The starting design is an 81-residue minibinder, modelled against a response regulator transcription factor from Desulfosarcina, or possibly a single domain of that protein.

Target sequence: MKSILIVDDDANAREALRRTLERAGYTVLQACDGNEAIEWFNNHHPDLVIMDLFMPEKEGLETIFDLKREHKDIKIIAISGGWKVGSQNYLEAALELGADDYIAKPFNSETLMTTINKALSASVS

Starting binder sequence: SLAMMVQLVRTLIRILGYVEEDNPRLVRFIAKGFHEVARASPREGRALRRLIVRGLRDARRDPRKPAAARYFKLLLRLVDQ

Backbone model:
């Protein structure tokens, strides 16, 4: 069974995502911020992390960087919505910091599952 | 919003001091964000530039991180364009 850690400070968004992922057969772990996400790695090793970048004080980008430095093989999908201003997409910064892919909000379950499957299958070939 | 952009760029500048490998794409991404902030608020742009200068000075003092000094030099050059 593959496990997924959801990191998002919005409890309603986390719960909706949890239900979708559990229905798809994943074990779901939850964190409300980057510090809690890092603490999960003390006792557990999720197969994939879904990281919301829009959290107060930019913890999403920093958490991606820290997790990838300490756990080089962890797969990370960054998500965010409504934060693009001007000409830059800060989801691209997440890729430079080590995220394996990103999803812009809003998204449907098909896009979510396709992105997750792609990230998880990259380590098997 | 401007406040969100400032915080994101500031976070990336701080992270740049810990990057161990050359990443000129990240440096260019930061420079572009700097220019968007500076156009919207010269005061915030000046504050971010001071952080970059401080990062360069700190990187030069750490012999274990020669790449960080190169990053901050390139970044400073790009933000001054």
């Amino acid at each position: 069974m593959k496990s997924i850690l959801i990191v998002d400070d919005d409890a309603n968004a986390r719960e909706a995502l949890r239900r979708t992922l559990e229905r798809a057969g994943y074990t779901v772990l939850q964190a409300c911020d980057g510090n809690e996400a890092i603490e999960w790695f003390n006792n557990h090793h999720p197969d994939l992390v879904i990281m919301d970048l829009f959290m107060p004080e930019k913890e999403g980008l920093e958490t991606i960087f820290d997790l990838k430095r300490e756990h080089k093989d962890i797969k990370i999908i960054a998500i965010s919505g409504g934060w693009k201003v001007g000409s830059q997409n800060y989801l691209e910064a997440a890729l430079e910091l080590g995220a394996d892919d990103y999803i812009a909000k809003p998204f449907n379950s098909e896009t979510l599952m396709t992105t997750i499957n792609k990230a998880l299958s990259a380590s098997v070939s | 919003s401007l406040a969100m952009m400032v915080q994101l760029v500031r976070t990336l500048i701080r992270i740049l001091g810990y990057v161990e490998e050359d990443n000129p794409r990240l440096v260019r991404f930061i420079a572009k964000g700097f220019h968007e902030v500076a156009r919207a608020s010269p005061r915030e742009g000046r504050a971010l530039r001071r952080l970059i200068v401080r990062g360069l000075r700190d990187a030069r003092r750490d012999p274990r991180k020669p790449a960080a000094a190169r990053y901050f030099k390139l970044l400073l050059r790009l933000v001054d364009q």

The binder sits on the target through its first two helices. On helix 1, M4 rests on target F54, M5 on V85, L8 on Y90, and L12 on Y90 and A93. Further along, R14 forms a salt bridge with target E62, I15 lies against E62, F65 and L97, and Y18 and the loop residue V19 both meet F65. On helix 2, F29 lies against target Q88, Y90 and A93, with a backbone hydrogen bond to Q88. Binder K32 also touches Q88, and E36 hydrogen bonds to target S87 and its backbone.

All structures and binding changes here are computational predictions, not experimental observations. Each step makes one mutation in the best design so far and is compared with it.

Step 1. The binder bearing L to E at position 8 is predicted to hold the target far less well than the starting design. L8, on helix 1, lies against the ring of target Y90, and with glutamate the model finds no reliable pose. The likely cost is that of putting a charge in a sheltered, nonpolar spot, where it must give up its water.

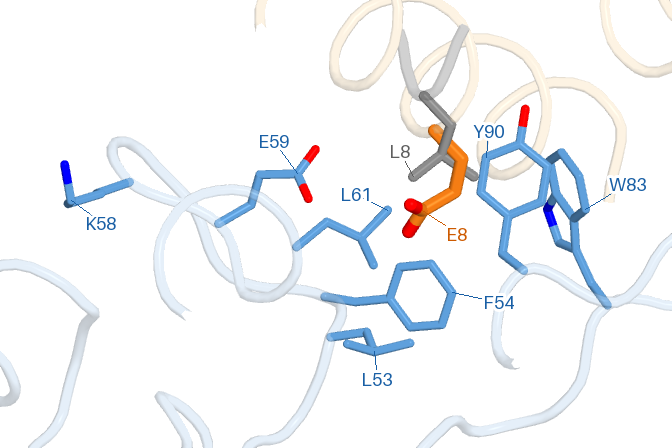
L to E at binder position 8, with the old side chain in gray, the new one in orange, and target residues including F54, L61 and Y90 in blue. Each close-up shows one of several predicted models, with close polar atoms joined by dashes; the text follows the consensus of the predictions, so the two can differ.

Step 2. Changing L to N at position 12 gives a large loss in predicted affinity. One helical turn from L8, this leucine covers target Y90 and A93. The asparagine variant has no dependable placement, plausibly because a shorter, polar side chain covers that surface poorly and leaves its amide without partners.

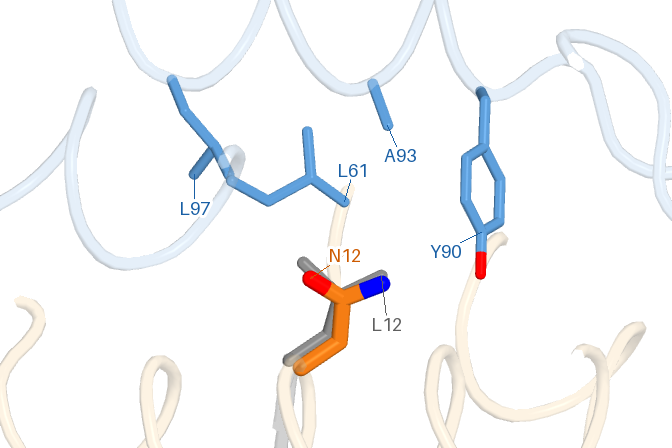
L to N at position 12, with target L61, Y90, A93 and L97.

Step 3. Under L to D at position 26, modelled binding is severely impaired. L26, on helix 2, only grazes target L97, yet the aspartate variant cannot be placed with confidence. So light a contact hardly explains the loss. Aspartate may be repelled by nearby target E96, or may unsettle the binder's own helices.

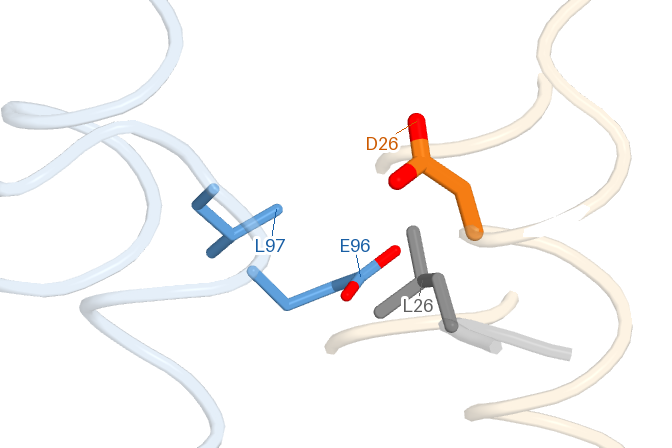
L to D at position 26, with target E96 and L97.

Step 4 tests R to F at position 14, and this binder is predicted to bind about as strongly as the best design so far. The salt bridge from helix 1 to target E62 gives way to a ring resting against the same glutamate. The charge pair seems dispensable when another large side chain covers E62. With no gain, R14 stays.

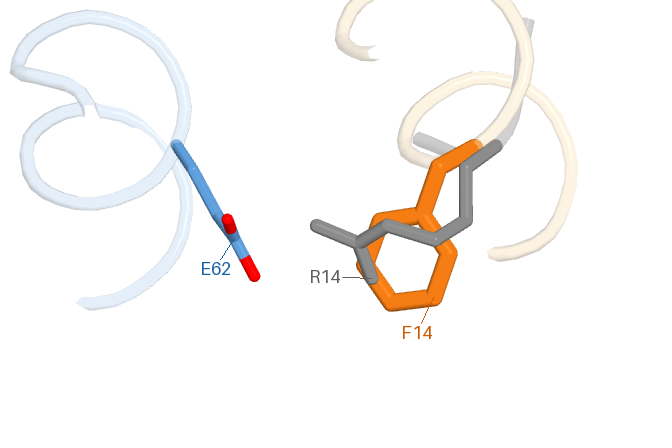
R to F at position 14, with target E62.

Step 5. Should the binder carry L to F at position 12, its affinity is expected to fall. The leucine's contacts with target Y90 and A93 are replaced by an uncertain pose. Phenylalanine is predicted to do less harm than asparagine, which suggests that nonpolar character helps here but that a rigid ring fits less well than leucine.

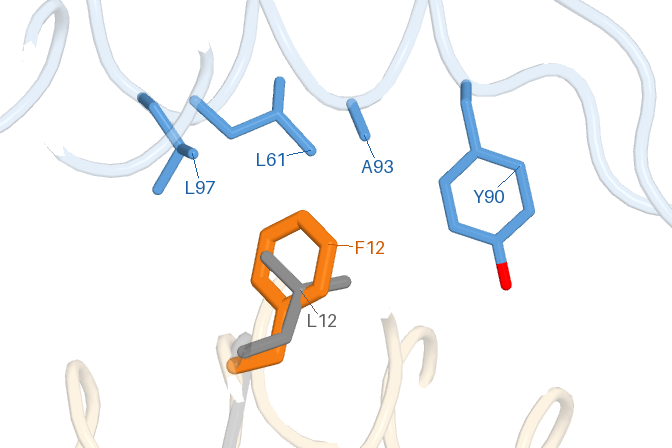
L to F at position 12, with target L61, Y90, A93 and L97.

Step 6. With R to L at position 25, the binder is predicted to stick less well than the best design so far. R25, on helix 2, just brushes target E96, and the leucine variant settles into no clear pose. Opposite charges attract even without close contact, so the lost positive charge near E96 may be responsible.

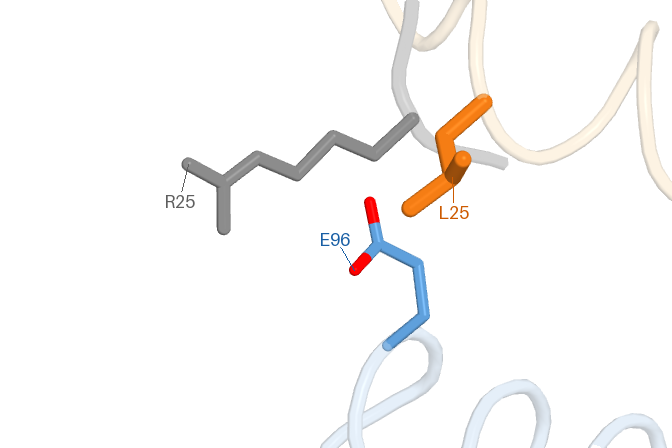
R to L at position 25, with target E96.

Step 7. The variant with L to W at position 8 comes out about level in predicted affinity. Tryptophan keeps the contact with target Y90 and reaches L53 and L61, while binder E36 picks up target G86. There is evidently room for a large ring in this pose, but the added contacts bring no clear advantage, and L8 is retained.

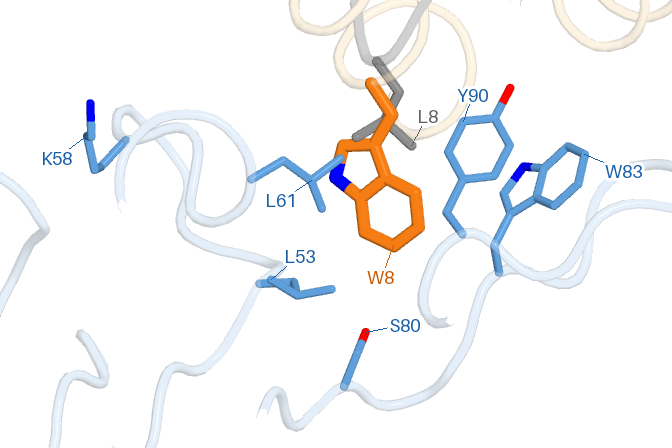
L to W at position 8, with target residues including L53, L61, W83 and Y90.

Step 8. Modelled binding is roughly preserved under Y in place of L at position 8. Tyrosine touches target L61 and V85 as well as Y90, and binder Q7 comes to rest on target F54. As with tryptophan, an aromatic ring appears to supply the nonpolar surface that leucine does, without improving on it. The mutation is not kept.

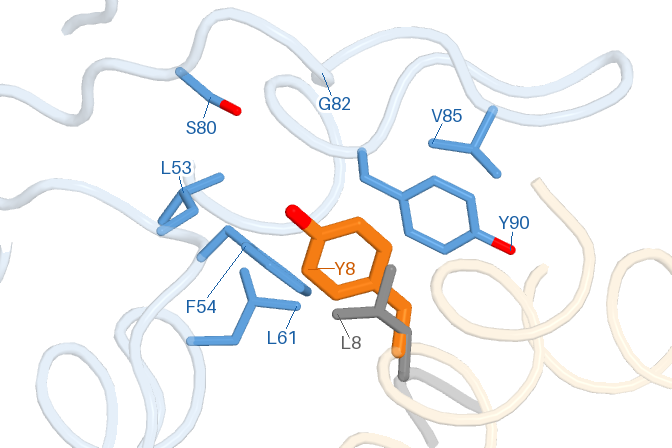
L to Y at position 8, with target residues including F54, L61, V85 and Y90.

Step 9 tests R to A at position 60, and predicted binding is about as strong as before. This position is on helix 3, and neither side chain makes a lasting contact with the target. Elsewhere, binder N23 gains a hydrogen bond to target E96 and F29 touches target N89, with no evident benefit. The starting design remains the best so far.

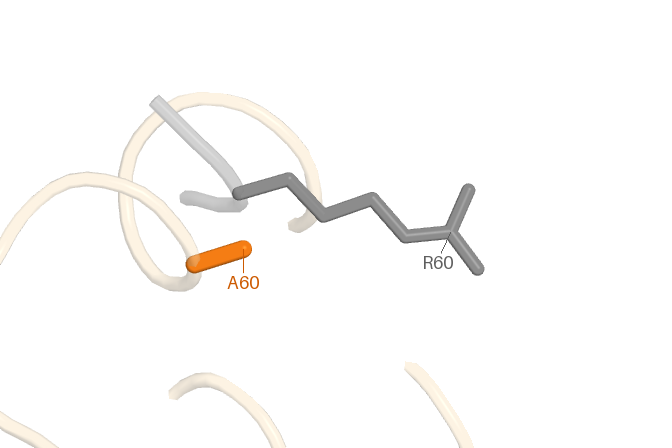
R to A at position 60, with no target residue near enough to draw.

Step 10. If the binder carries F to G at position 29, its predicted affinity drops. F29 is the helix 2 contact with target Q88, Y90 and A93, and without it the pose is unreliable. Glycine removes the whole ring and also tends to loosen a helix, so both effects may contribute.

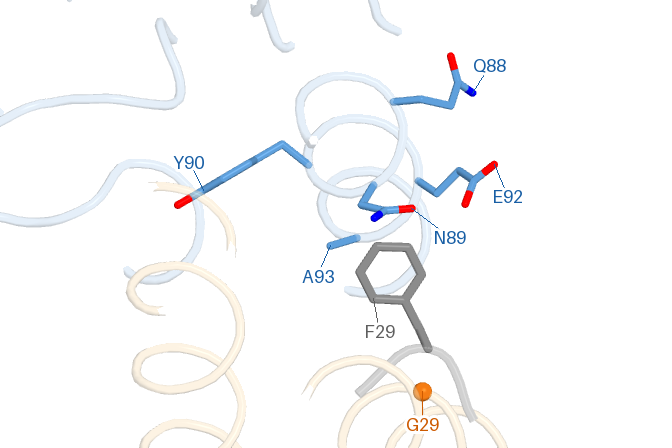
F to G at position 29, with target Q88, N89, Y90, E92 and A93.

Step 11. The binder bearing I to E at position 15 is computed to bind far more weakly than the best design so far. I15, on helix 1, fits against target E62, F65 and L97, whereas the glutamate variant finds no convincing pose. A carboxylate here is probably doubly unwelcome, since it faces nonpolar side chains and sits beside the like charge of E62.

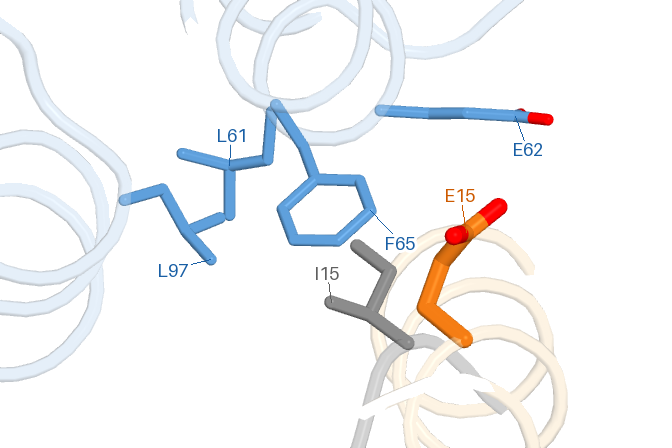
I to E at position 15, with target L61, E62, F65 and L97.

Step 12. Changing T to F at position 11 brings a loss in predicted affinity. T11 has no persistent target contact at this stage, although it sits on helix 1 between L8 and I15. With phenylalanine the placement becomes doubtful. No lost contact accounts for this, but the ring may be too bulky for the gap near target E59 and L61.

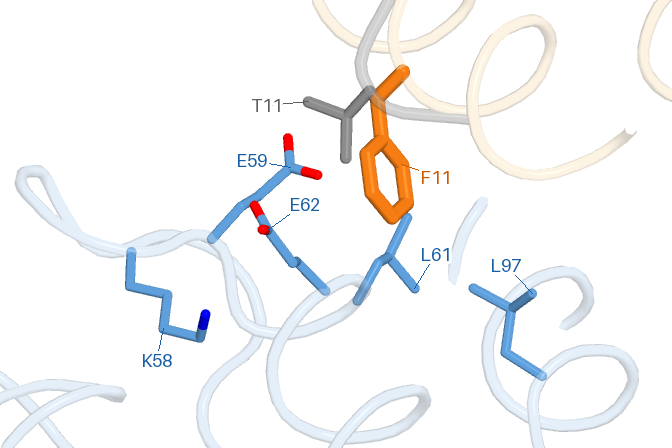
T to F at position 11, with target K58, E59, L61, E62 and L97.

Step 13. Under E to Q at position 36, modelled binding is improved. The glutamate on helix 2 hydrogen bonds to target S87, whereas the glutamine only skims N89, and the binder shifts on the target. Binder M4 now meets target G86, and M5 and L8 both meet N89. Binder L12 leaves Y90, and F29 loses both its packing and its hydrogen bond with Q88.

Since Q36 itself touches so little, the gain may come from the new seating, or from shedding a negative charge near a surface rich in glutamates. Q36 is carried forward.

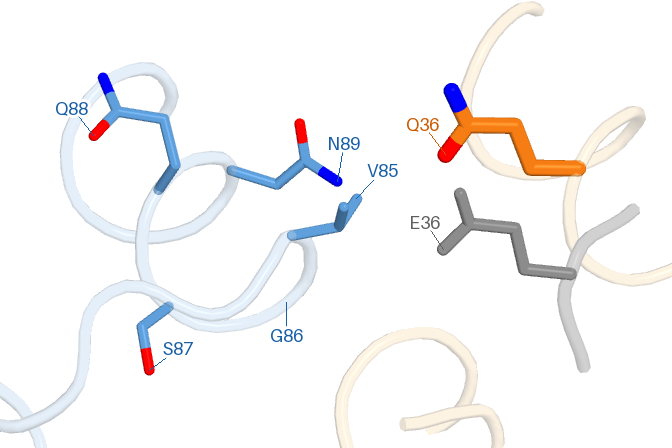
E to Q at position 36, with target V85, G86, S87, Q88 and N89.

Step 14 tests Y to N at position 71, and this binder is predicted to bind more strongly than the best design so far. The position lies on helix 4, and neither residue keeps up any contact with the target. The contacts do not explain the gain, which could be an indirect effect on the binder's fold. N71 is kept alongside Q36.

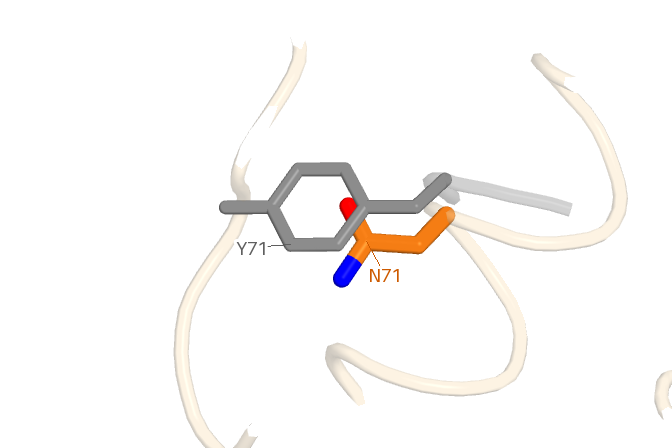
Y to N at position 71, with no target residue within drawing range.

Step 15. Should the binder carry L to Q at position 8, its affinity is expected to fall sharply. In the shifted pose, L8 lies against target N89 and Y90 and has a backbone hydrogen bond with Y90. The glutamine variant cannot be placed reliably. Glutamine is neutral, so polarity without charge appears to be enough to spoil this site.

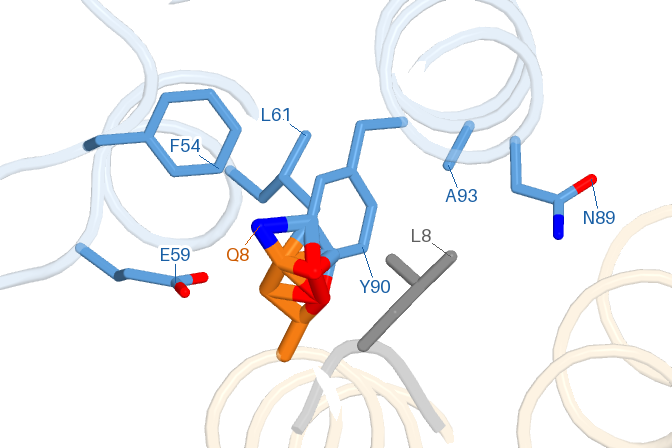
L to Q at position 8, with target residues including L61, N89, Y90 and A93.

Step 16. With F to Y at position 34, the binder is predicted to stick about as well as the best design so far. Neither ring at this helix 2 position engages the target steadily, so the added hydroxyl presumably has nothing there to bond with or disturb. F34 stays.

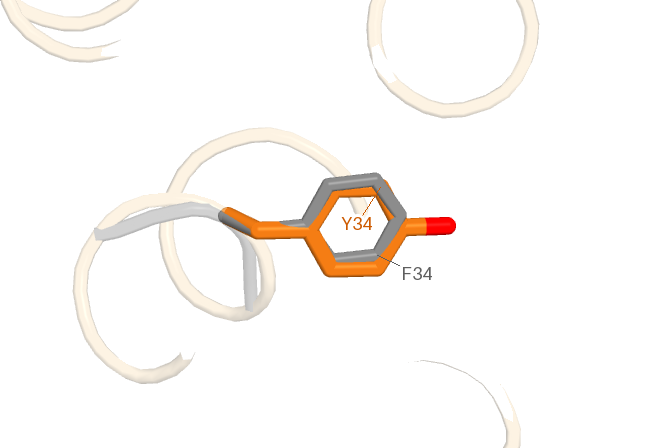
F to Y at position 34, with no target residue close enough to show.

Step 17. The variant with G to N at position 33 gains predicted affinity. Glycine, on helix 2, makes no regular target contact, while asparagine hydrogen bonds to target N89. Binder Q36, one turn away, now hydrogen bonds to N89 too, and binder L12 loses touch with target A93 and L97.

Amides can both donate and accept hydrogen bonds, which makes them natural partners for N89 and probably underlies the gain. Replacing glycine may also steady the helix. N33 joins Q36 and N71.

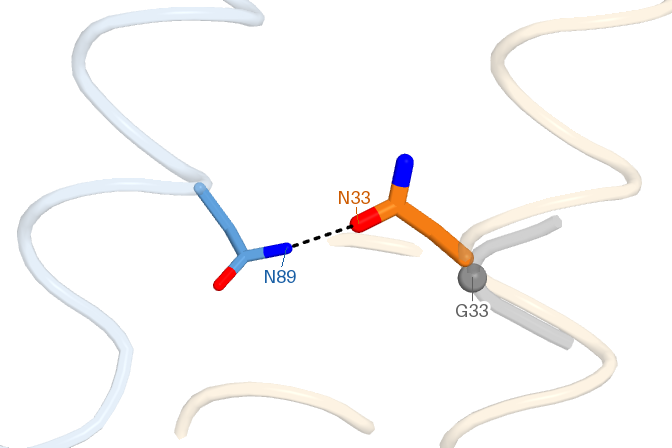
G to N at position 33, with target N89.

Step 18. Modelled binding is heavily impaired under L to A at position 8. Leucine lies against target N89 and Y90, and with alanine no trustworthy pose remains. Alanine is nonpolar and suits helices, so missing bulk is the likely cause. Together with the glutamate, glutamine and aromatic variants, this suggests that the site needs a side chain that is both sizeable and largely hydrophobic.

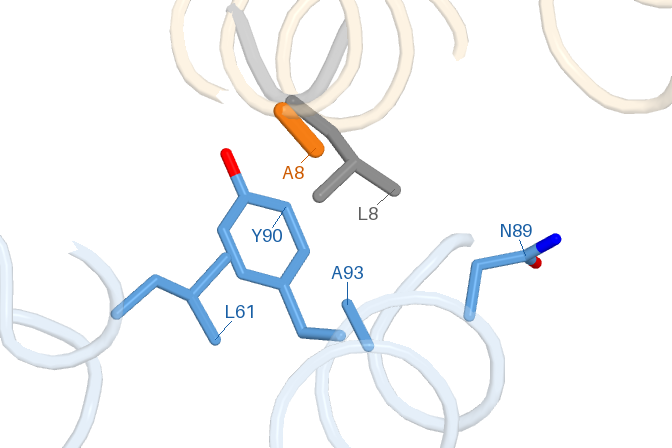
L to A at position 8, with the variant laid onto the earlier design's pose beside target L61, N89, Y90 and A93.

Step 19 tests F to Y at position 29, and this binder is predicted to bind far more weakly than the best design so far. F29 now lies against target E92, A93 and E96. Tyrosine keeps E92 and A93, loses E96 and hydrogen bonds to the backbone of N89, while binder M4 gains target V85.

These changes do not readily explain so large a loss. The hydroxyl may be costly to bury or may pull the ring off its best position. With the glycine result, this points to a need for a plain nonpolar ring, and F29 is retained.

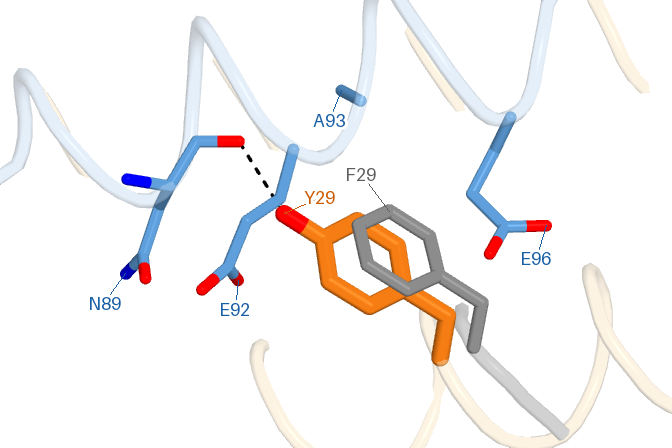
F to Y at position 29, with target N89, E92, A93 and E96.

The best design overall is the one from step 17, carrying E to Q at position 36, Y to N at position 71 and G to N at position 33. It is predicted to bind far better than the starting design, and its interface is modelled with confidence.

Final binder sequence: SLAMMVQLVRTLIRILGYVEEDNPRLVRFIAKNFHQVARASPREGRALRRLIVRGLRDARRDPRKPAAARNFKLLLRLVDQ

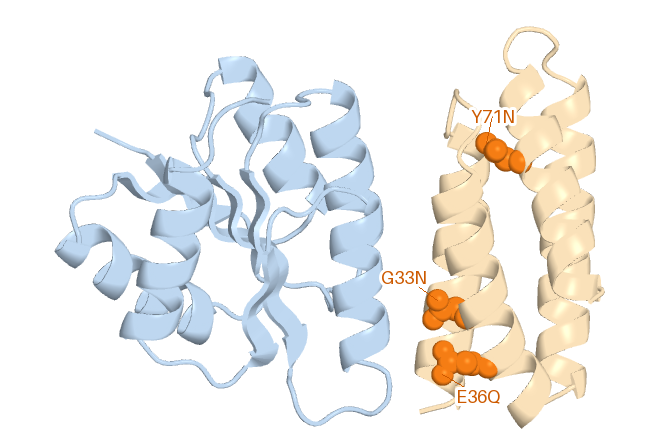
The whole final complex, with the target in pale blue, the binder in pale orange and the side chains that differ from the start as orange spheres.

What the predictions favor against this target is a hydrophobic strip with polar partners around it. Helix 1 carries most of the strip, with M4 on target F54, K84 and Y90, L8 on N89 and Y90, and I15 on E62, F65 and L97, followed by Y18 and V19 on F65. Position 8 needs a sizeable hydrophobic side chain: leucine serves, and tryptophan and tyrosine match it in the starting pose. Helix 2 adds L26 on target L97 and phenylalanine at position 29 on E92, A93 and E96. Leucine is also preferred at position 12, although it is tested only in the starting pose and makes no steady contact in the final one.

Around the strip, the predictions favor neutral amides at binder positions 33 and 36 for target N89, and arginine at position 25, which ends up in a salt bridge with E96. Binder Q7 and the small T11 hydrogen bond to target E59, and R14 pairs with E62, though phenylalanine does about as well there. Asparagine at position 71 is favored for reasons the interface does not reveal.

The predictions count against acidic residues at positions 8, 15 and 26, against glutamine or alanine at 8, and against asparagine at 12. They also disfavor phenylalanine at 11 or 12, leucine at 25, and either removing the ring at 29 or adding a hydroxyl to it.